Scientist: Which surface of the target, the periplasmic divalent cation tolerance protein CutA, does this 67-residue minibinder cover?

Target: MAQSMDDYILVMTTCPSEDVGLAIAKRLVSNSLAACVQQGGPVTSVYHWQGKLCEDREYPLFIKTRRALYAEVERAISELHPYELPEIIATPVTEALPGYLNWINDNTQS

Starting binder: SPDAEAERRFNQLMKEIYPDLKDRLRASSDEGERARLEQAIDELQRFIAAVQLAALEDPSVYTQVMQ

A model of the two together, with the target as the first chain:
């Protein structure tokens, strides 16, 4: 059966520092839980915490992997991340270069 | 394994200390206290990452740190 576009996801999280982000990125790639992880430059996160409007400088990670690995990726991030409730969300890859999808398959756990 | 257990203990301890420092920073309006908290948070972030990166090569780092 051919794989569908629904088999691939972009997982996003934010990290409090570049170093923490790098540690997570290397764990995911080293364990073949993700084919590639990119760390973006700093963003300003704006949110409410206990009734107070807060601003933080955070570093996003963009994680390319297969949907089948989401639970393992989520668990790995949750374990390593210093936040009790880290932002972890995934969105489906709706369009992609077919060779890139093959590369994701080749570089993630079967 | 002892190293996997140490990793879990390390990560849980960091999840107790880090949010406490952040909460204290968010609540503080004293410029000197905020500067000290910012420095402590930066040092903790560097420490967490250093341990996690070193553990990629040698998981017993978690056991050594948690002794």
């Amino acid at each position: 059966m051919a794989q569908s576009m629904d088999d691939y996801i972009l997982v996003m999280t934010t990290c409090p520092s570049e170093d923490v982000g790098l540690a997570i990125a290397k764990r995911l790639v080293s364990n073949s839980l993700a084919a590639c992880v990119q760390q973006g430059g700093p963003v300003t996160s704006v949110y409410h915490w206990q009734g107070k409007l807060c601003e933080d400088r955070e570093y996003p990670l963009f994680i390319k992997t297969r949907r089948a690995l989401y639970a393992e990726v989520e668990r790995a991030i949750s374990e390593l991340h210093p936040y009790e409730l880290p932002e972890i969300i995934a969105t489906p890859v709706t369009e992609a270069l077919p060779g890139y999808l093959n590369w994701i398959n080749d570089n993630t756990q079967s | 394994s002892p190293d996997a257990e140490a990793e879990r203990r390390f990560n849980q301890l960091m999840k107790e200390i880090y949010p406490d420092l952040k909460d204290r920073l968010r609540a503080s309006s004293d410029e000197g206290e905020r500067a000290r908290l910012e420095q402590a948070i930066d040092e903790l972030q560097r420490f967490i990452a250093a341990v996690q990166l070193a553990a990629l090569e040698d998981p017993s780092v978690y056991t050594q740190v948690m002794q």

Colleague: Binder helix 2 lies against the target's helical residues V20, A23 and L80. Helix 1 runs from target R27 and E79, past the loop carrying P82 and Y83, to strand residues Y47 and W49. Every structure and binding effect here comes from computer prediction, with nothing measured.

Scientist: What does I48K do in helix 2?

Colleague: It is predicted to be very damaging. The isoleucine only grazes target P82, yet with lysine the binder cannot be placed reliably, so contacts offer no explanation.

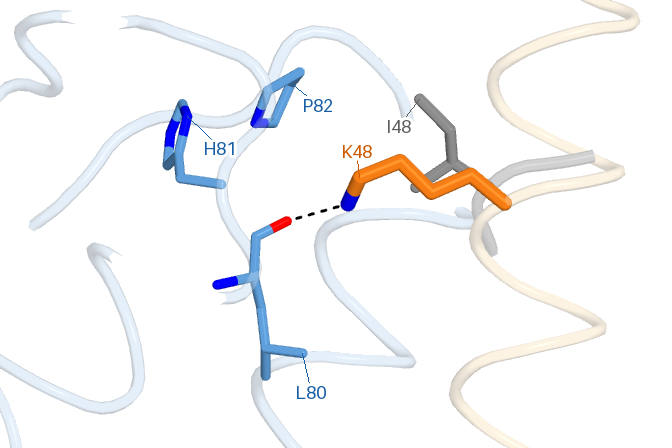
I48K is shown near target L80, H81 and P82, with the old side chain gray, the new one orange and target residues blue. Throughout, dashed lines are the polar contacts of just the one model drawn; some don't hold up in repeat predictions, and the text doesn't count them.

Scientist: And I48K/Q52M?

Colleague: This variant ranks higher and becomes the parent sequence, the basis for further mutations and comparisons. M52 keeps glutamine's contacts with target A23 and L80 and adds I24. K48 rests against target V20 and takes over glutamine's hydrogen bond to the L80 backbone. Methionine may suit this nonpolar patch while freeing that backbone for lysine.

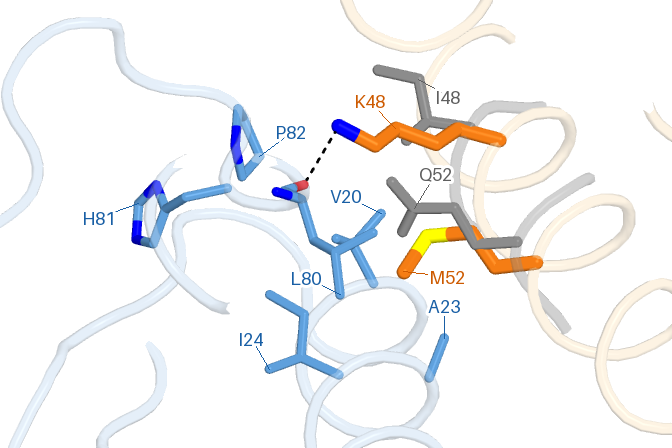
I48K/Q52M is shown with target V20, A23, I24 and L80.

Scientist: What about E7K/N11H in helix 1?

Colleague: Computed binding goes down sharply, with no dependable placement. In the parent sequence, E7 forms a salt bridge with target R27, and N11 hydrogen-bonds to the target's E79 backbone. Lysine might repel R27, but either mutation could be responsible.

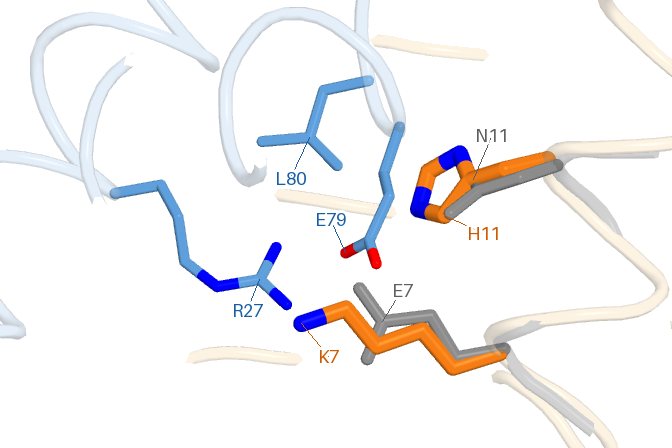
E7K/N11H is overlaid on the earlier pose beside target R27, E79 and L80.

Scientist: How does K48V fare?

Colleague: It ranks far lower. Valine loses lysine's contact with target V20, and its short, nonpolar side chain cannot hydrogen-bond to the L80 backbone, which probably explains the drop.

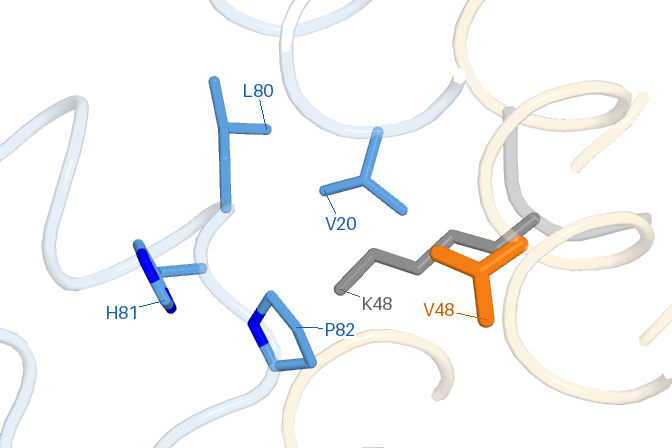
K48V appears with target V20, L80 and P82.

Scientist: And M52Y?

Colleague: It is expected to hurt greatly, and the binding arrangement becomes uncertain. A rigid, bulky ring may not fit where flexible methionine settles among target A23, I24 and L80.

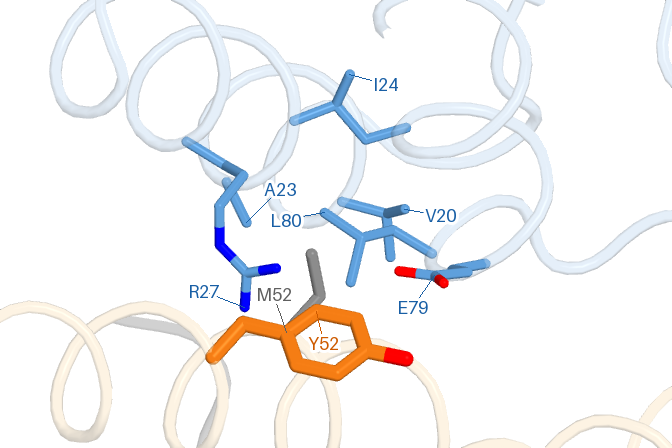
M52Y is shown among target A23, I24, R27 and L80.

Scientist: What happens with E7W?

Colleague: The predicted effect is strongly negative, again without a trustworthy complex. Tryptophan cannot replace the salt bridge to target R27, suggesting that negative charge matters here, though bulk could also interfere.

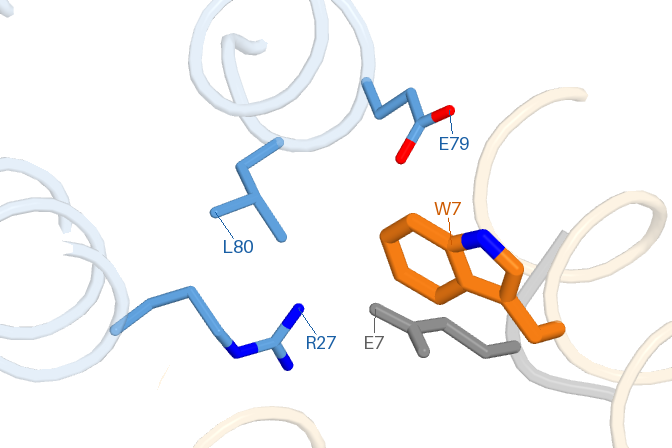
E7W appears beside target R27, E79 and L80.

Scientist: What about R26Q, late in helix 1?

Colleague: It is predicted to be tolerated, with no real gain, so R26 stays. Arginine hydrogen-bonds to target Y47 and lies against Y47 and W49, while its backbone bonds to target K52. Glutamine only brushes this region, so those contacts seem dispensable.

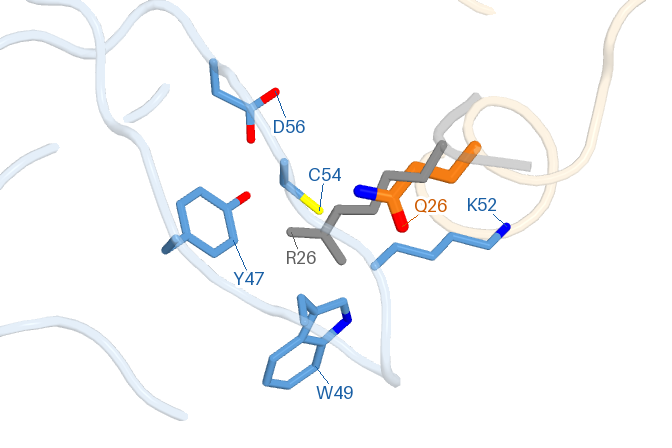
R26Q is shown with target Y47, W49, K52 and C54.

Scientist: And P19K, in the same helix?

Colleague: Computed binding goes up substantially, and K19 joins the parent sequence. Neither residue consistently touches the target in this comparison, but binder N11 now nestles against target E79, and binder K15 against Y83. Proline disrupts helical hydrogen bonding, so replacing it may seat the helix better.

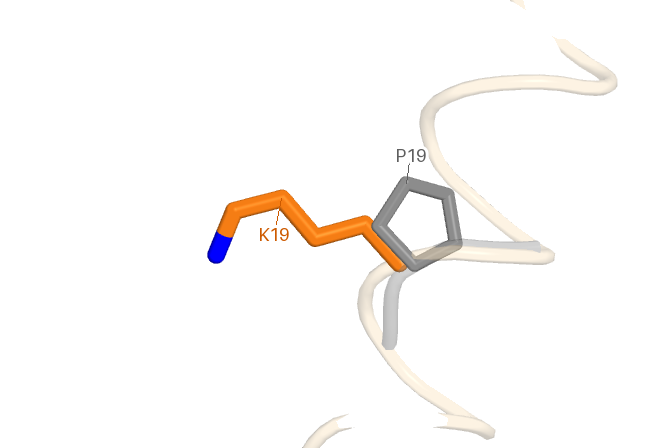
P19K is shown with no target residue near enough to draw.

Scientist: What does R26T/L56E do?

Colleague: It ranks lower. T26 retains only the backbone bond to target K52. In helix 2, E56 exchanges leucine's packing against target R27 for a salt bridge. That may not repay the cost of taking glutamate out of water, although neither mutation is isolated.

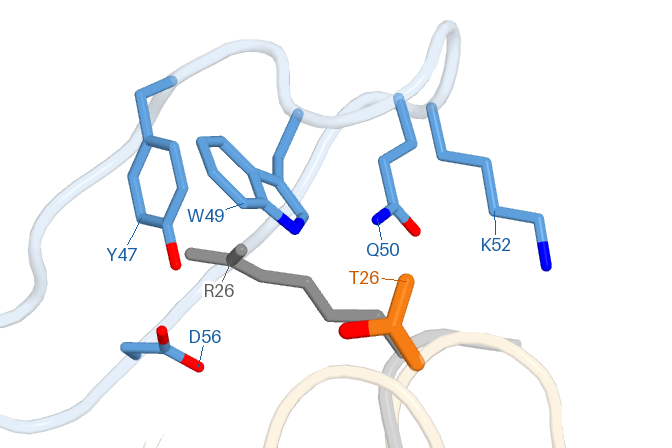
R26T appears with target Y47, W49 and K52.

Scientist: And K48E/Y62A?

Colleague: The pair is predicted to be highly damaging. Glutamate cannot donate lysine's hydrogen bond to the target's L80 backbone, while alanine in helix 3 loses tyrosine's bond to target R27. Binder M52 also loses contact with target I24. Either mutation could contribute.

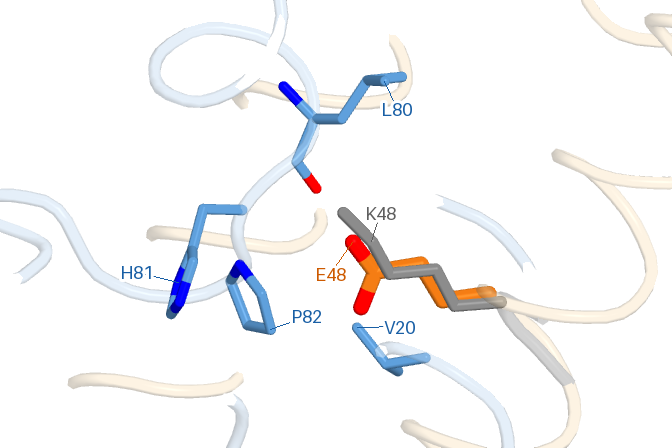
K48E is shown near target V20, L80 and P82.

Scientist: What does K48V do now that K19 is present?

Colleague: It is still expected to hurt. Contacts with target V20 and L80 disappear again, and binder K15 stops packing against target Y83. Lysine's reach and hydrogen bond appear useful in both backgrounds.

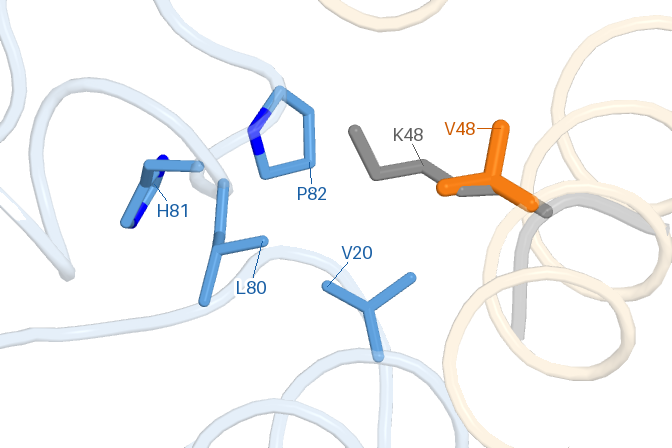
K48V appears beside target V20, L80 and H81.

Scientist: How about K15V/Y18F in helix 1?

Colleague: Computed binding goes down steeply. Valine still touches the target loop but loses lysine's hydrogen bonds to the backbone of target S78, H81 and Y83. Phenylalanine keeps tyrosine's contacts with target P16 and Y83 but loses P82. The missing bonds are a plausible cause, though the two effects cannot be separated.

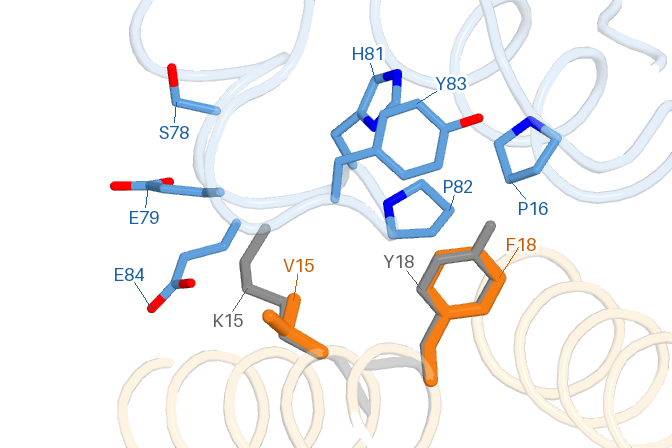
K15V/Y18F is shown with target P16, S78, H81, P82 and Y83.

Scientist: And Q45L in helix 2?

Colleague: The predicted effect is positive, and L45 enters the parent sequence. Leucine keeps glutamine's contacts with target S17, V20 and P82 and adds P16, while binder K15 and K48 shift their packing toward P82. A hydrocarbon side chain probably suits these proline rings and valine better than an amide.

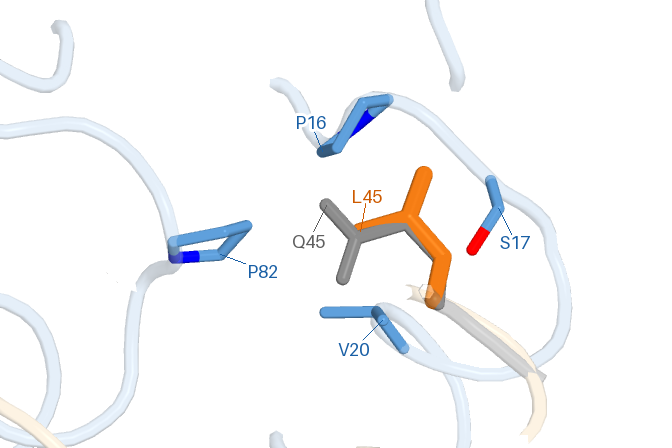
Q45L appears among target P16, S17, V20 and P82.

Scientist: What about M52R?

Colleague: This variant ranks much lower. Arginine keeps contact with target L80 but loses A23 and I24, and brings positive charge near target R27. Binder E7's salt bridge to R27 also disappears. Repulsion and lost nonpolar packing may both contribute.

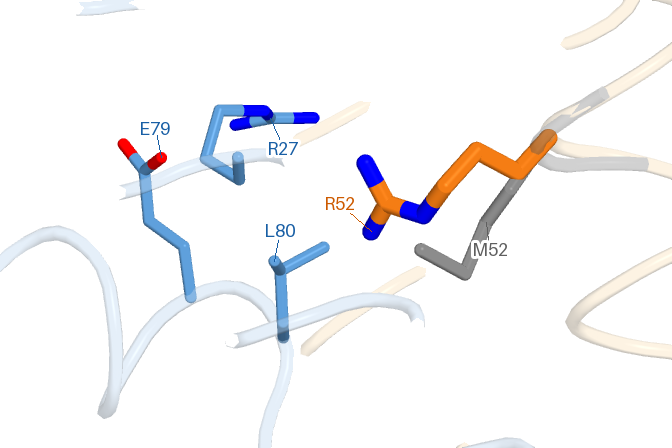
M52R is shown near target R27, E79 and L80, with the old binder overlaid on the new pose.

Scientist: And R26G?

Colleague: Computed binding is essentially unchanged, and R26 is retained. Glycine keeps the backbone bond to target K52 while giving up Y47, W49 and C54, again suggesting that the arginine side chain adds little.

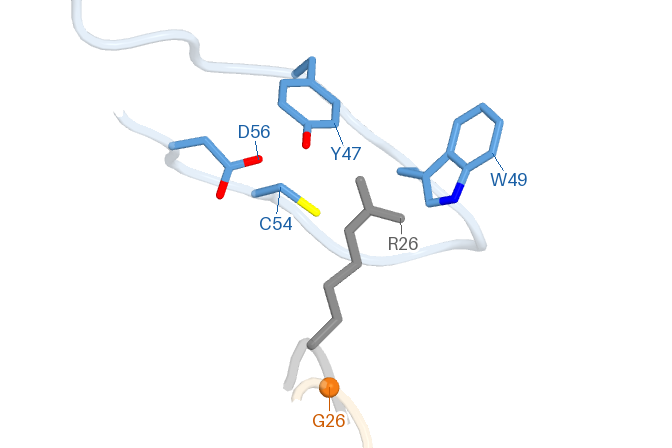
R26G appears with target Y47, W49 and C54.

Scientist: What does Q12R/K19R do in helix 1?

Colleague: It ranks about level and is not carried forward. Position 12 makes no lasting target contact with either residue. K19 by now touches target E84, and arginine adds a salt bridge there, perhaps worth little in competition with water.

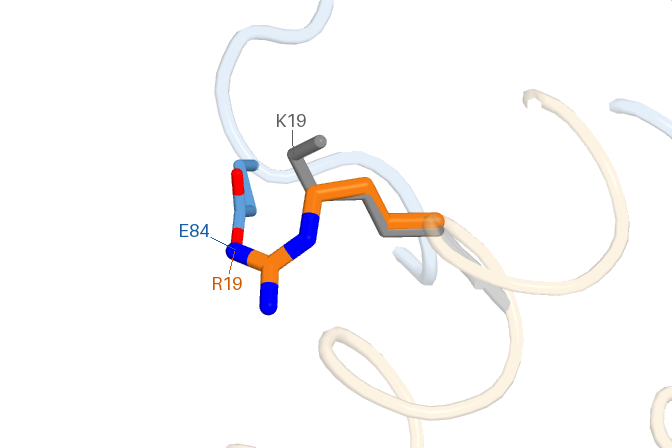
K19R is shown beside target E84.

Scientist: And E31P?

Colleague: The predicted effect is neutral, so E31 stays. Neither residue engages the target. This position lies at the start of helix 2, where proline is generally easier to accommodate than mid-helix.

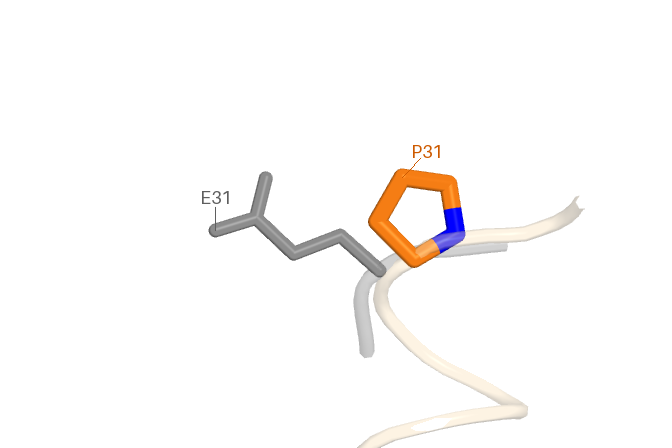
E31P is shown without target residues, as none lies close enough.

Scientist: Which design comes out best overall?

Colleague: The one carrying P19K/Q45L/I48K/Q52M. It ranks far higher than the start and has a confidently predicted interface.

Final binder: SPDAEAERRFNQLMKEIYKDLKDRLRASSDEGERARLEQAIDELLRFKAAVMLAALEDPSVYTQVMQ

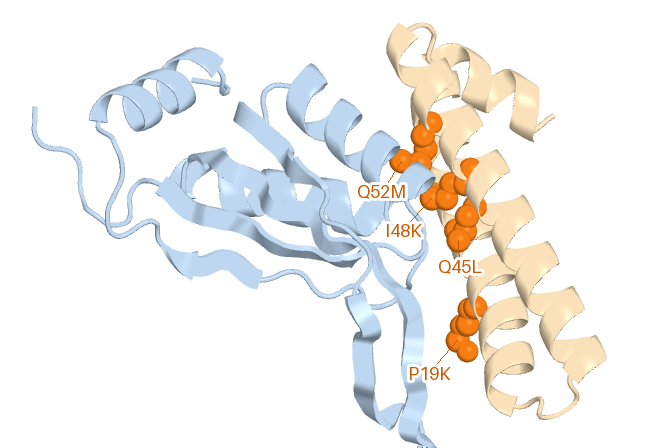
The whole final complex shows the target in pale blue and the binder in pale orange, with mutated side chains as orange spheres.

Scientist: So what does this target want from a binder?

Colleague: The predictions favor nonpolar side chains at binder positions 45 and 52: leucine against target P16, V20 and P82, and flexible methionine against A23, I24 and L80. They favor lysine at 48 bonding to the target's L80 backbone, provided M52 accompanies it, and lysine or arginine over proline at 19.

They also support keeping binder E7 opposite target R27. Binder N11, K15, Y18, L56 and Y62 look worth preserving, though that evidence comes from paired mutations. The side chain at 26 seems to matter little despite its contacts. For predicted binding, avoid tyrosine or arginine at 52, valine and possibly glutamate at 48, and loss of the acidic side chain at 7.